Substitutions in an antibody Fv modelled against NapD

The target was the chaperone NapD of Aggregatibacter segnis.

Target sequence: MNETEVLTMEEAKDWHVVGLVVQGKPQKIPAIRTALLAIPNTEVPTFDEKIGKIVAVMQSHDQHILLNNMESVKDIDGVITVSLIYHQQDEQSE

Starting Fv, with VH and VL each numbered sequentially: VH: QVQLVQSGGGVVQPRRSLRLSCAASGFTISEYAMHWVRQAPGKGLEWVAVIIGGRGYKYYADSVKGRFTVSRDNSKNTLYLQMNSLRAEDTSVYYCARGLHPEDDPSSLSMAMGTWGQGTLVTVSS VL: QPVLTQPPSASGSPGQRVTISCSGSSSNIGDNNVNWYQQLPGTAPKLLIYSDDERPSGVPDRFSGSKSGTSASLAISGLQSEDEAVYYCAALDLTGSLRVVFGGGTKLTVL

Predicted structure:
Amino acid sequence: MNETEVLTMEEAKDWHVVGLVVQGKPQKIPAIRTALLAIPNTEVPTFDEKIGKIVAVMQSHDQHILLNNMESVKDIDGVITVSLIYHQQDEQSE
Amino acid sequence: QVQLVQSGGGVVQPRRSLRLSCAASGFTISEYAMHWVRQAPGKGLEWVAVIIGGRGYKYYADSVKGRFTVSRDNSKNTLYLQMNSLRAEDTSVYYCARGLHPEDDPSSLSMAMGTWGQGTLVTVSS
Amino acid sequence: QPVLTQPPSASGSPGQRVTISCSGSSSNIGDNNVNWYQQLPGTAPKLLIYSDDERPSGVPDRFSGSKSGTSASLAISGLQSEDEAVYYCAALDLTGSLRVVFGGGTKLTVL
């Protein structure tokens, strides 16, 4: 359970968060990571060139923008598949 | 020198709460994946949770999801595990651990745990 | 219950070579790297092997790892009495969420 539940949940309603596992050609992983990081409100917490995987997290307060950004990942050169992973994101300060 | 020093363990009654602390020195915790791993007496290792990324993305084992919360305070360079609704099966030594390969741009998805705290015992008495 | 399967025990005499197996599935070992940990009695685990076959600084080269399909193996050559410990395999599993899964541990006895 995250921090101050009531206030945090109200703030979280304004943010949509998705976690992605991006599978790509190992030699393309650096370029794919760079392209992902260029997408607004997108982070790459971890990746691995050897196995060709990137874990990315995308956020937006506008669900339509988030869906468009997610769809654009499939078009990045070298991307083979994109899968969703469950993600519980808080907007809490640290 | 890289170090993780744990505190906050003890004996607690079922359905109560406890917060564990893991103070880091020699590195900045927000730059690494930070894990909690537990080990029940006489049993093997069980992964509990991780916090990773600059915004602090959190993932949990199914056995603790909804009851435990991992967090960090970057100003104190300290990792926490808030354990609510404790049960007898939560009795374990709890370890904090840091992911491997701590560069400005870490590249290891293996999530290998290269540095471990000393462990702290949590006993949930029935 | 551990997700990865290891034999509960293994043994060898000093100087011999011992292998410890670790069996998983396509969603963990098959798709992701395997790490190995050594836990000496009364101590925290220590990273022994990462990324299937890489050794951290300070780990002797008589420890080696390998992976084939959904199984992994830790080999210890030139067995020494200080190698008596419990050995755990671990892997990432990204199906539906991000989690780390462990084997049940193998207690190695040096005879």
């Amino acid at each position: 359970m995250n921090e101050t539940e009531v206030l945090t949940m109200e703030e979280a309603k304004d943010w949509h968060v998705v976690g992605l596992v991006v599978q790509g050609k190992p030699q393309k992983i650096p370029a794919i990571r760079t392209a992902l990081l260029a997408i607004p409100n997108t982070e790459v917490p971890t990746f691995d060139e050897k196995i060709g995987k990137i874990v990315a997290v995308m956020q937006s307060h506008d669900q339509h923008i988030l869906l468009n950004n997610m769809e654009s990942v499939k078009d990045i050169d070298g991307v083979i598949t994109v899968s969703l992973i469950y993600h519980q994101q808080d907007e809490q300060s640290e | 020198q890289v170090q993780l020093v744990q505190s906050g363990g003890g004996v607690v009654q079922p359905r109560r709460s406890l917060r564990l602390s893991c103070a880091a020195s020699g590195f900045t915790i927000s730059e690494y994946a930070m894990h909690w791993v537990r080990q029940a007496p006489g049993k093997g290792l069980e992964w509990v949770a991780v916090i990773i990324g600059g915004r602090g993305y959190k993932y949990y084992a199914d056995s603790v999801k909804g009851r435990f919360t991992v967090s960090r305070d970057n100003s104190k360079n300290t990792l926490y595990l808030q354990m609510n609704s404790l049960r007898a099966e939560d009795t374990s030594v709890y370890y904090c651990a840091r992911g491997l390969h701590p560069e400005d741009d870490p590249s290891s998805l293996s999530m290998a745990m290269g540095t471990w705290g000393q462990g702290t015992l949590v006993t949930v008495s029935s | 219950q551990p997700v990865l399967t290891q034999p509960p025990s293994a043994s060898g005499s000093p100087g011999q070579r011992v292998t410890i197996s670790c069996s998983g599935s396509s969603s963990n070992i098959g798709d992701n790297n395997v790490n190995w940990y050594q836990q000496l009695p009364g101590t925290a685990p220590k990273l022994l092997i990462y990324s299937d076959d890489e050794r951290p600084s300070g780990v002797p080269d008589r420890f080696s790892g390998s992976k084939s399909g959904t199984s992994a193996s830790l080999a210890i050559s030139g067995l020494q009495s200080e190698d008596e410990a419990v050995y755990y395999c671990a892997a990432l599993d990204l199906t539906g969420s991000l989690r780390v899964v462990f084997g049940g541990g193998t207690k190695l006895t040096v005879l």

All structures and effects on binding were predicted by computation, and none was measured.

The first mutant, VH p.Tyr57Gly with VH p.Ser110Asn, was flagged for a possible large loss of affinity. No reliable complex emerged. In the parent sequence, Tyr57 of CDR-H2 hydrogen-bonded to NapD Glu43 and Gln59 and lay against Glu43, Pro45, Val57 and His87, whereas VH Ser110 only grazed NapD Asp48. Glycine can supply neither the ring nor the hydroxyl, making it the likelier cause.

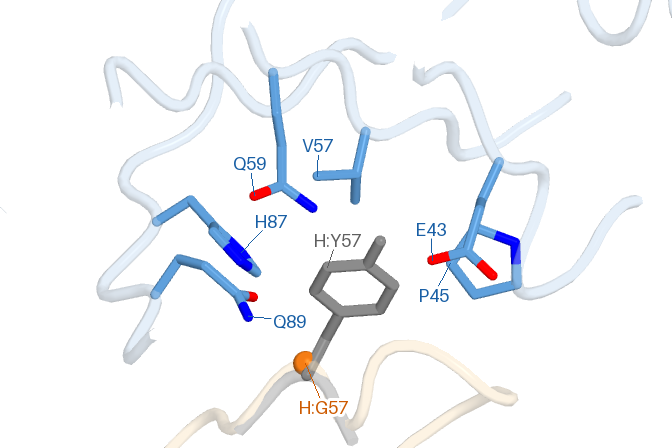
VH p.Tyr57Gly laid onto the parent pose near NapD Glu43, Pro45 and Gln59, with the old side chain gray, the new residue orange and target residues blue. In every panel, a dashed line is a polar contact in that particular model; only those that persist from model to model count as bonds in the text.

By the model's reckoning, the mutant with VH p.Arg55Leu and VH p.Ser108His was a far weaker binder than the parent sequence. Its position on the target was uncertain. VH Arg55 had formed a salt bridge with NapD Glu43, which leucine cannot do. In CDR-H3, the backbone of Ser108 had bonded to NapD Thr46 and Phe47, a close approach that may have left little room for histidine.

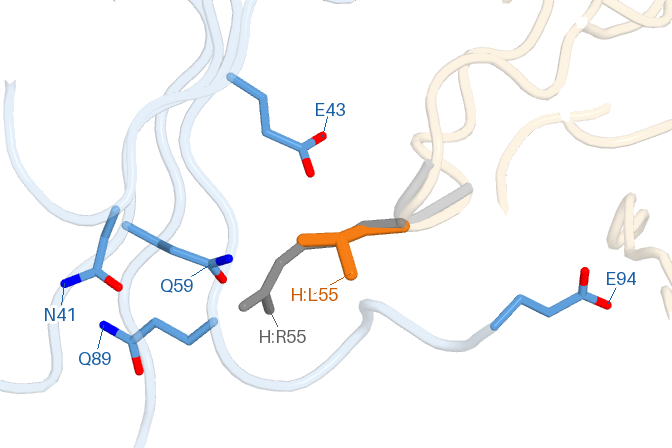
VH p.Arg55Leu with NapD Asn41, Glu43 and Gln59.

Against the target, VH p.Ser107His with VL p.Leu94Tyr was predicted to perform far worse than the parent sequence. VH Ser107 had rested on NapD Phe47, and VL Leu94 of CDR-L3 on the strand residues Val21 and Val55 of NapD. Both replacements were bulkier and might have crowded the interface, but there was no dependable pose in which to check this.

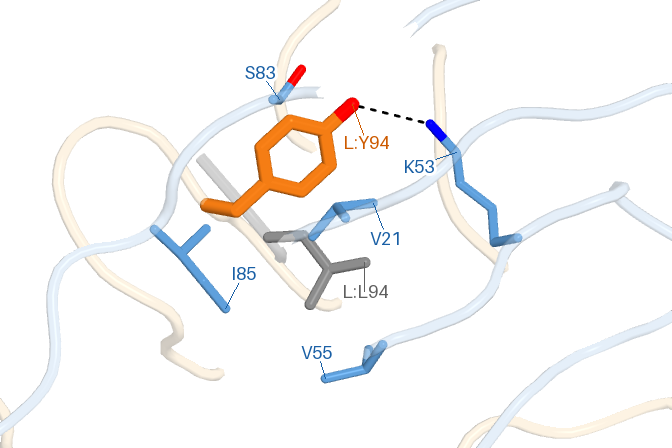
VL p.Leu94Tyr with NapD Val21, Lys53 and Val55.

Applied together, VH p.Tyr57Ile and VH p.Asp105Ser were predicted to be strongly detrimental to binding. The complex could not be placed with confidence. VH Asp105 had no persistent target contact, so suspicion fell on position 57, where isoleucine remained hydrophobic but lacked the flat ring and the means to bond to NapD Glu43 and Gln59.

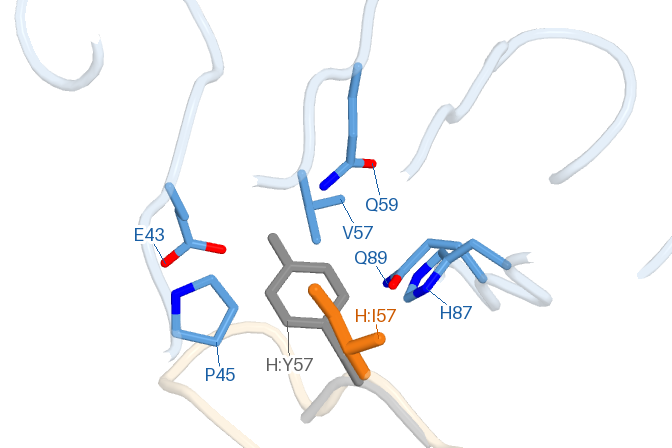
VH p.Tyr57Ile laid onto the parent pose near NapD Glu43, Pro45, Val57 and Gln59.

With VH p.Ile52Met and VH p.Tyr57His, the modelled complex formed much less readily. No trustworthy arrangement was found. Histidine is aromatic and can donate a hydrogen bond, but may have been too short to reach the partners of VH Tyr57. Flexible methionine could also have loosened the packing that VH Ile52 made with NapD Pro45 and Thr46.

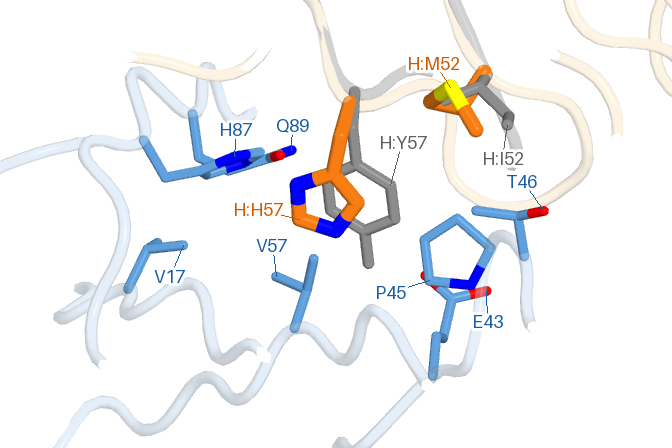
VH p.Tyr57His and VH p.Ile52Met laid onto the parent pose near NapD Glu43, Pro45 and Thr46.

The pairing of VH p.Arg55Asn with VL p.Asp31Phe pointed to a steep fall in predicted affinity. The binding mode was left unresolved. Asparagine, though polar, lacked the length and charge that had let VH Arg55 pair with NapD Glu43. VL Asp31 had only brushed NapD Ile51 and Lys53, but phenylalanine there also removed a negative charge near a lysine.

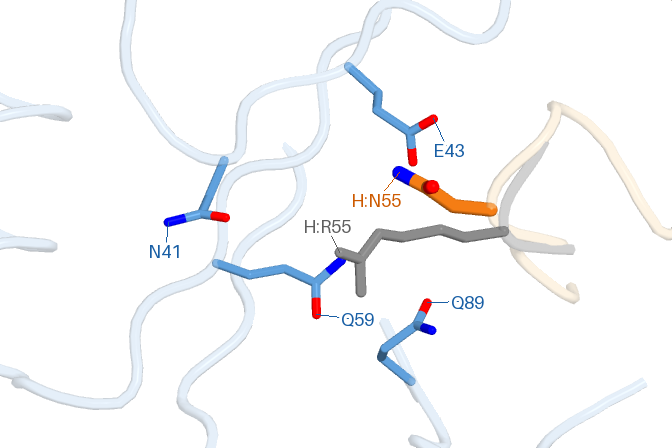
VH p.Arg55Asn laid onto the parent pose near NapD Asn41, Glu43 and Gln59.

The model rated the mutant with VH p.Gly54Ser and VH p.Met113Leu a stronger binder, and it became the parent sequence. VH Gly54 had scarcely met NapD Glu43, whereas serine bonded to it through both backbone and hydroxyl, a good match for a carboxylate. VH Ser110 gained hydrogen bonds to NapD Thr46 and VH Ser107 met NapD Lys50, while VL Leu94 lost NapD Val55. VH position 113 made no steady contact with either side chain, so the serine offered the more direct explanation, although it was not tested alone.

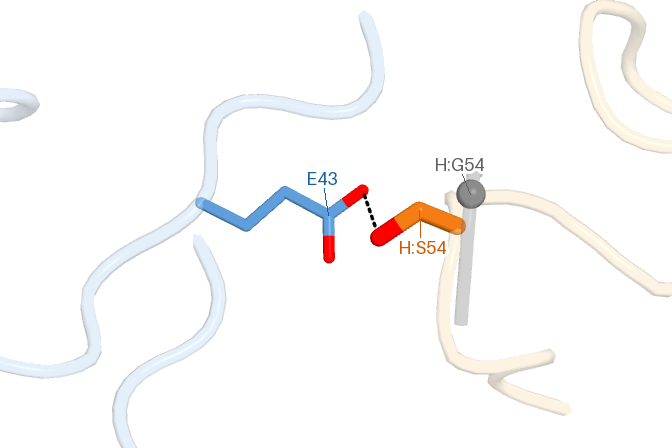
VH p.Gly54Ser with NapD Glu43.

The mutant carrying VH p.Leu109Lys and VL p.Ser51Met was expected to perform far worse than this new parent. It yielded no credible pose. VH Leu109 had nestled against NapD Thr46, Phe47 and Asp48, where lysine would probably have had to bury part of its charge. Methionine meanwhile removed the hydroxyl with which VL Ser51 had bonded to NapD Lys50.

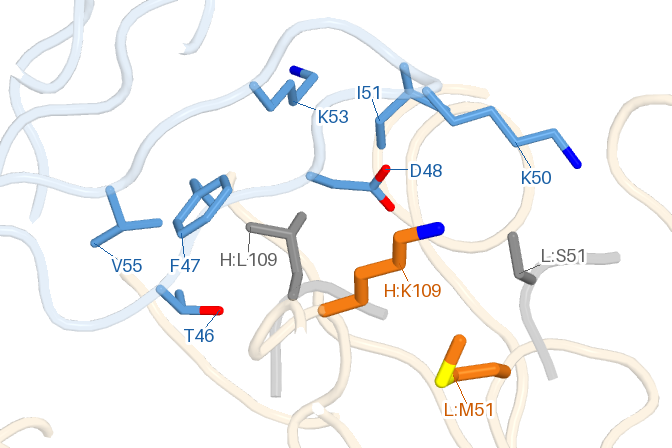
VH p.Leu109Lys and VL p.Ser51Met with NapD Thr46, Phe47, Asp48 and Lys50.

Together, VH p.Tyr57Trp and VL p.Gly96Lys were predicted to be roughly neutral for binding, and the parent sequence was retained. Tryptophan kept a hydrogen bond to NapD Glu43 and packed against Val17, Val57 and Gln59 of the target, suggesting that another large ring with a donor could stand in for tyrosine. VL Lys96 lost the main-chain bond that glycine had made with NapD Tyr86, and VH Tyr59 lost its packing on NapD Ile85. Gains and losses may have cancelled.

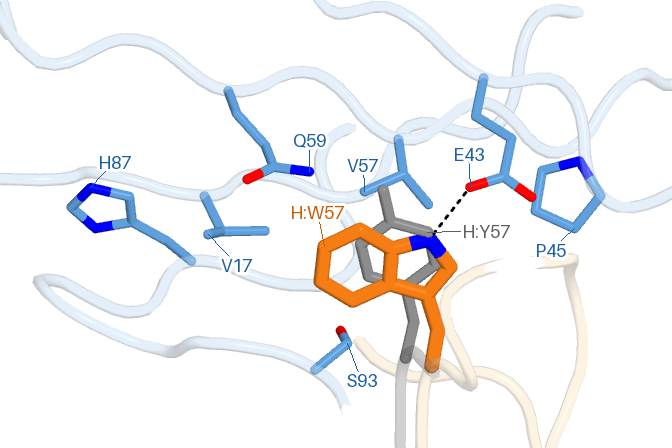
VH p.Tyr57Trp with NapD Val17, Glu43, Val57 and Gln59.

After VH p.Ser107Ala and VH p.Leu109Val, the complex was computed to form far less readily. Its geometry was uncertain. Alanine removed the hydroxyl of a serine lying against NapD Lys50. Valine preserved the hydrophobic character of VH position 109 but, being shorter and branched nearer the backbone, may not have filled the space beside NapD Thr46, Phe47 and Asp48.

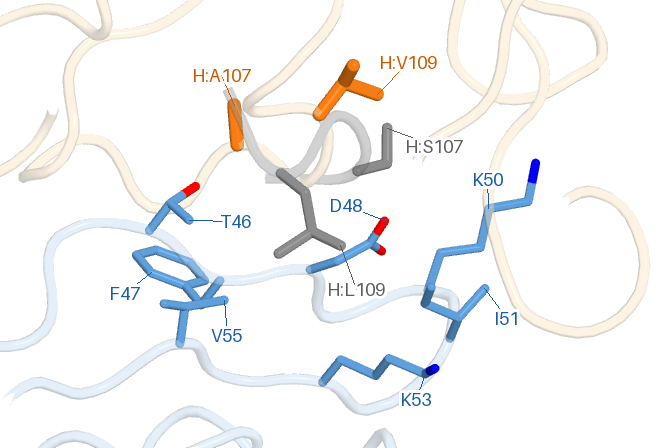
VH p.Leu109Val and VH p.Ser107Ala laid onto the parent pose near NapD Thr46, Phe47, Asp48 and Lys50.

A possible loss of affinity was flagged for VH p.Ser54Phe with VH p.Pro102Phe. VH Phe54 kept the backbone bond to NapD Glu43 but had no hydroxyl to make the second. VH Pro102 had touched both Thr46 and Phe47 of NapD, whereas its replacement reached only Phe47, and VH Pro106 lost its packing on NapD Glu49. Removing a proline may have relaxed a useful conformation of CDR-H3.

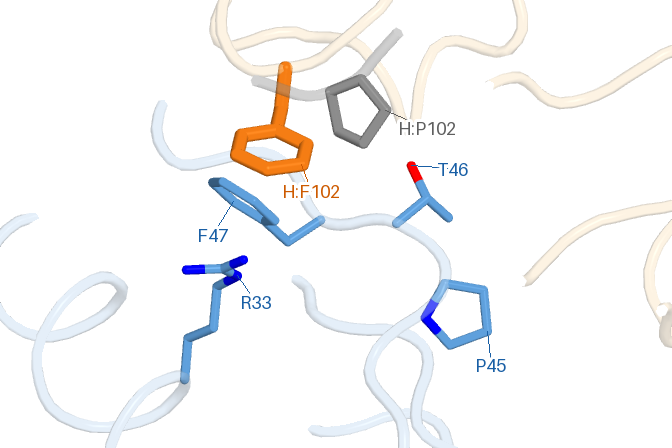
VH p.Pro102Phe with NapD Pro45, Thr46 and Phe47.

In the model's estimate, VL p.Ser51Asn with VL p.Ser97Thr made a stronger binder, and this mutant became the parent sequence. The local contacts did little to explain why: VL Asn51 kept only the backbone bond to NapD Lys50, and VL Thr97 merely skimmed NapD Ile85 and Tyr86. Elsewhere, VH Ser108 gained hydrogen bonds to NapD Thr46 and VH Tyr60 reached NapD Gln88, while VH Ile52, Pro102 and Ser107 each lost a packing contact. A small resettling of the interface may have been responsible.

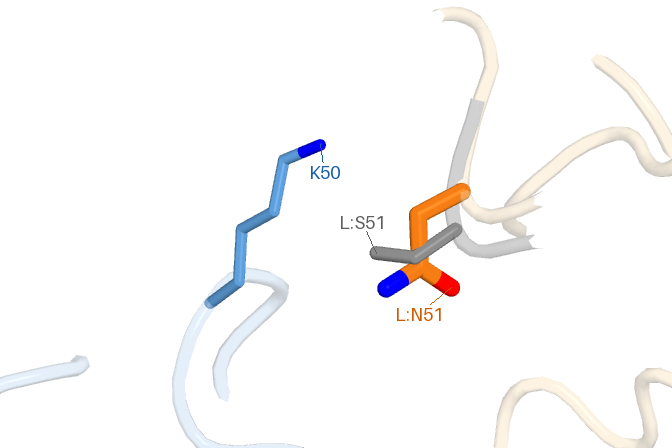
VL p.Ser51Asn with NapD Lys50.

The mutant with VL p.Asn51Lys and VL p.Leu94Asp performed far worse than the parent in the prediction. VL Asp94 formed a salt bridge with NapD Lys53, but gave up the hydrophobic contact with NapD Val21. VL Lys51 retained the backbone bond to NapD Lys50 while bringing like charges together. VH Pro106 also lost its hold on NapD Phe47 and Glu49. The salt bridge and a few contacts gained elsewhere apparently did not compensate.

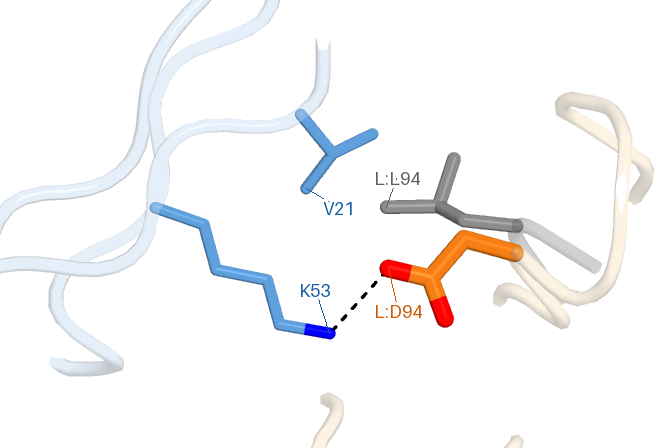
VL p.Leu94Asp with NapD Val21 and Lys53.

The combination of VH p.Glu103Ser and VL p.Asn51Ser was predicted to be detrimental to binding. VL Ser51 recovered its side-chain bond to NapD Lys50, but VH Ser103 only grazed NapD Phe47, where the longer glutamate had also approached Pro45 and Thr46. Despite some new contacts, VH Pro106 lost NapD Phe47, VH Tyr60 lost NapD Gln88, and VH Ser108 lost its backbone bond to NapD Thr46. The glutamate may have helped to seat CDR-H3.

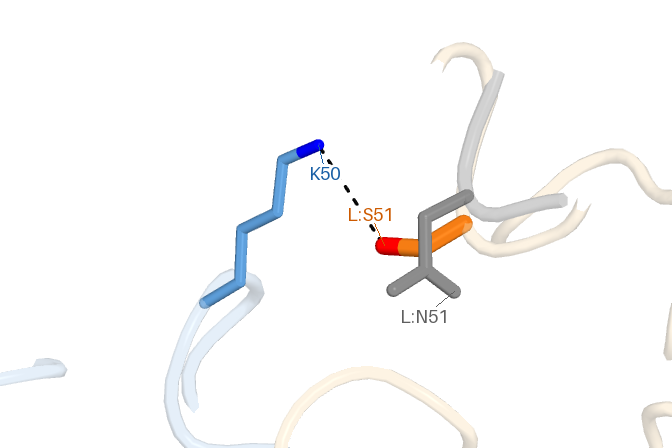
VL p.Asn51Ser with NapD Lys50.

With VH p.Tyr57Phe and VL p.Thr97Val, the predicted complex formed much less readily. No convincing pose remained. Each substitution removed a hydroxyl while largely preserving shape. VL Thr97 had been marginal to the interface, whereas the hydroxyl of VH Tyr57 served NapD Glu43 and Gln59, which suggested that an aromatic ring alone was insufficient there.

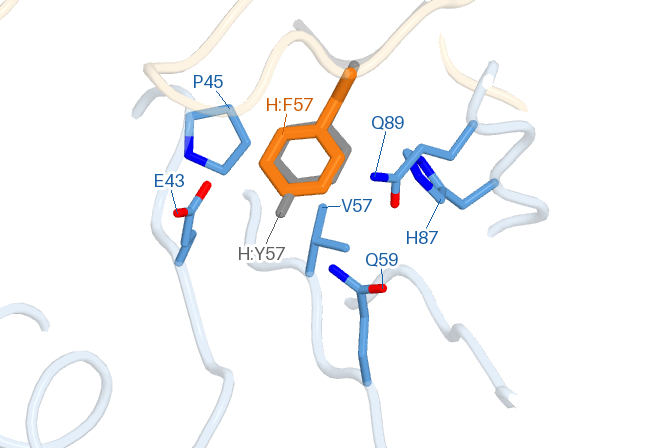
VH p.Tyr57Phe with NapD Glu43, Pro45, Val57 and Gln59.

For VH p.Tyr59Met with VL p.Asp31Gln, the model signalled a possible large drop in affinity. The Fv could not be positioned reliably. VH Tyr59 had lightly touched NapD Val55, Val57 and Ile85 to His87, and VL Asp31 had lain at the edge of NapD Ile51 and Lys53. Such faint contacts did not account for so large an effect, although a broad ring and a charge near lysine were both lost.

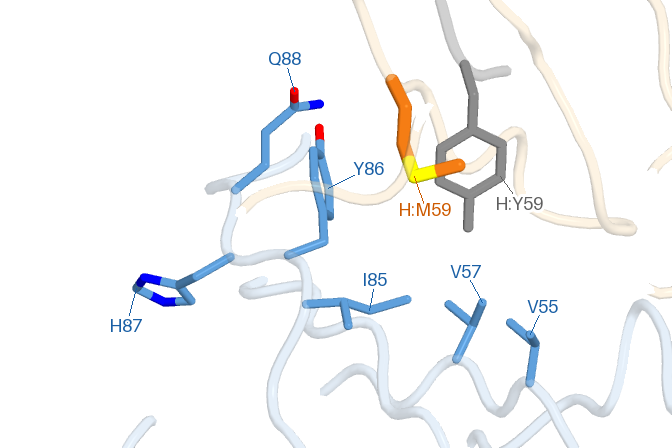
VH p.Tyr59Met with NapD Val55, Val57, Ile85 and Tyr86.

The mutant with VH p.Arg55Trp and VH p.Ser110Arg was computed to be a far weaker binder than the parent sequence. VH Arg55 had packed against NapD Glu43, with which tryptophan made only glancing contact. VH Arg110 reached further than serine, bonding to the backbone of NapD Pro45 and packing on Thr46. Although several polar contacts appeared elsewhere, VH Pro106 lost both its main-chain bond and its packing with NapD Glu49, so the long arginine may have displaced CDR-H3.

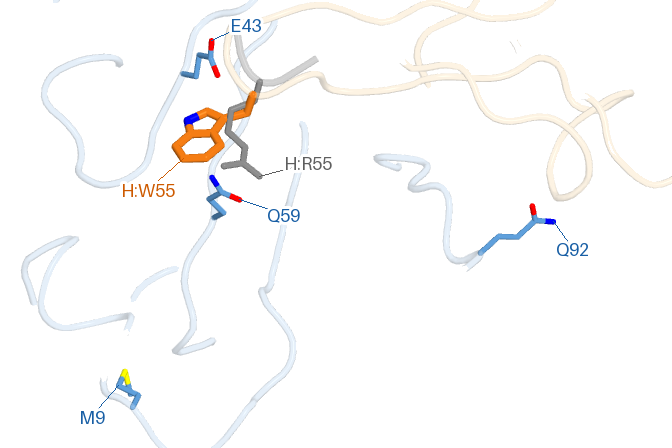
VH p.Arg55Trp with NapD Glu43 and Gln59.

Against the target, VH p.His101Phe with VL p.Asn51Ser was predicted to outperform the parent sequence, and both substitutions were kept. VH position 101 had no steady target contact before or after, and VL position 51 kept its backbone bond to NapD Lys50. VL Asp31 and Asn32 gained hydrogen bonds to NapD Lys53, and VH Tyr59 packed on NapD Tyr86, while VH Tyr60 lost NapD Gln88. Since the same return to serine had accompanied a loss when paired with VH p.Glu103Ser, the phenylalanine may have helped indirectly by shaping CDR-H3.

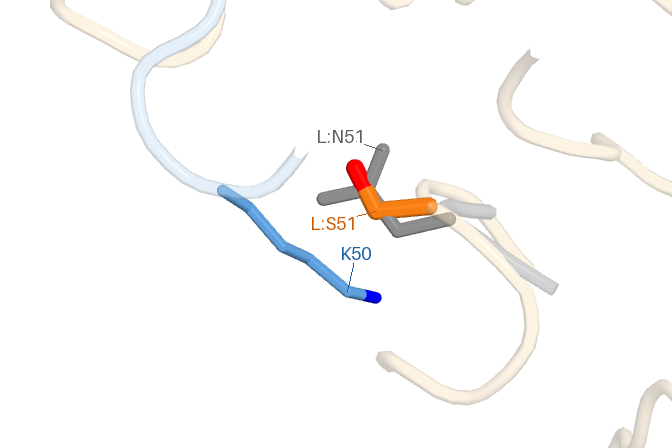
VL p.Asn51Ser with NapD Lys50.

This mutant was the best overall, with a confidently modelled interface and far better predicted binding than the starting Fv. It carried VH p.Gly54Ser, p.His101Phe and p.Met113Leu, together with VL p.Ser97Thr.

Final sequence: VH: QVQLVQSGGGVVQPRRSLRLSCAASGFTISEYAMHWVRQAPGKGLEWVAVIIGSRGYKYYADSVKGRFTVSRDNSKNTLYLQMNSLRAEDTSVYYCARGLFPEDDPSSLSMALGTWGQGTLVTVSS VL: QPVLTQPPSASGSPGQRVTISCSGSSSNIGDNNVNWYQQLPGTAPKLLIYSDDERPSGVPDRFSGSKSGTSASLAISGLQSEDEAVYYCAALDLTGTLRVVFGGGTKLTVL

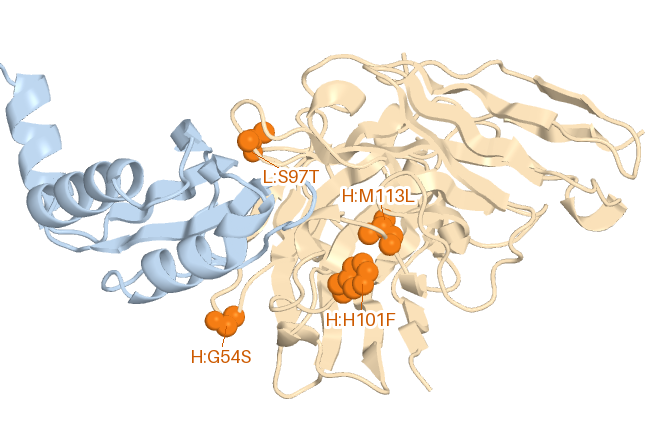
The final complex, with NapD pale blue, the Fv pale orange and the side chains differing from the start as orange spheres.

Overall, the predictions favored a binder that followed the NapD loop from Glu43 to Lys50 and covered the neighbouring strands. Around NapD Glu43, they favored a small hydroxyl side chain at VH 54, arginine at VH 55, and a large ring with a hydrogen-bond donor at VH 57, either tyrosine or possibly tryptophan. Along NapD Thr46 to Glu49, the preferred CDR-H3 had Pro106 and a small Ser108 making main-chain bonds, with Leu109 providing hydrophobic packing. NapD Lys50 and Lys53 were best met by polar or acidic groups, including Asp31, Asn32, Ser51 and Asp53 of VL, while VL Leu94 covered NapD Val21 and VH Tyr59 covered NapD Ile85 and Tyr86.

The predictions disfavored a smaller or donor-free side chain at VH 57, replacement of VH Arg55 or either interface leucine, added bulk at VH 107, 108 or 110, and a positive charge beside NapD Lys50. Because substitutions were always made in pairs, each of these preferences remained an inference.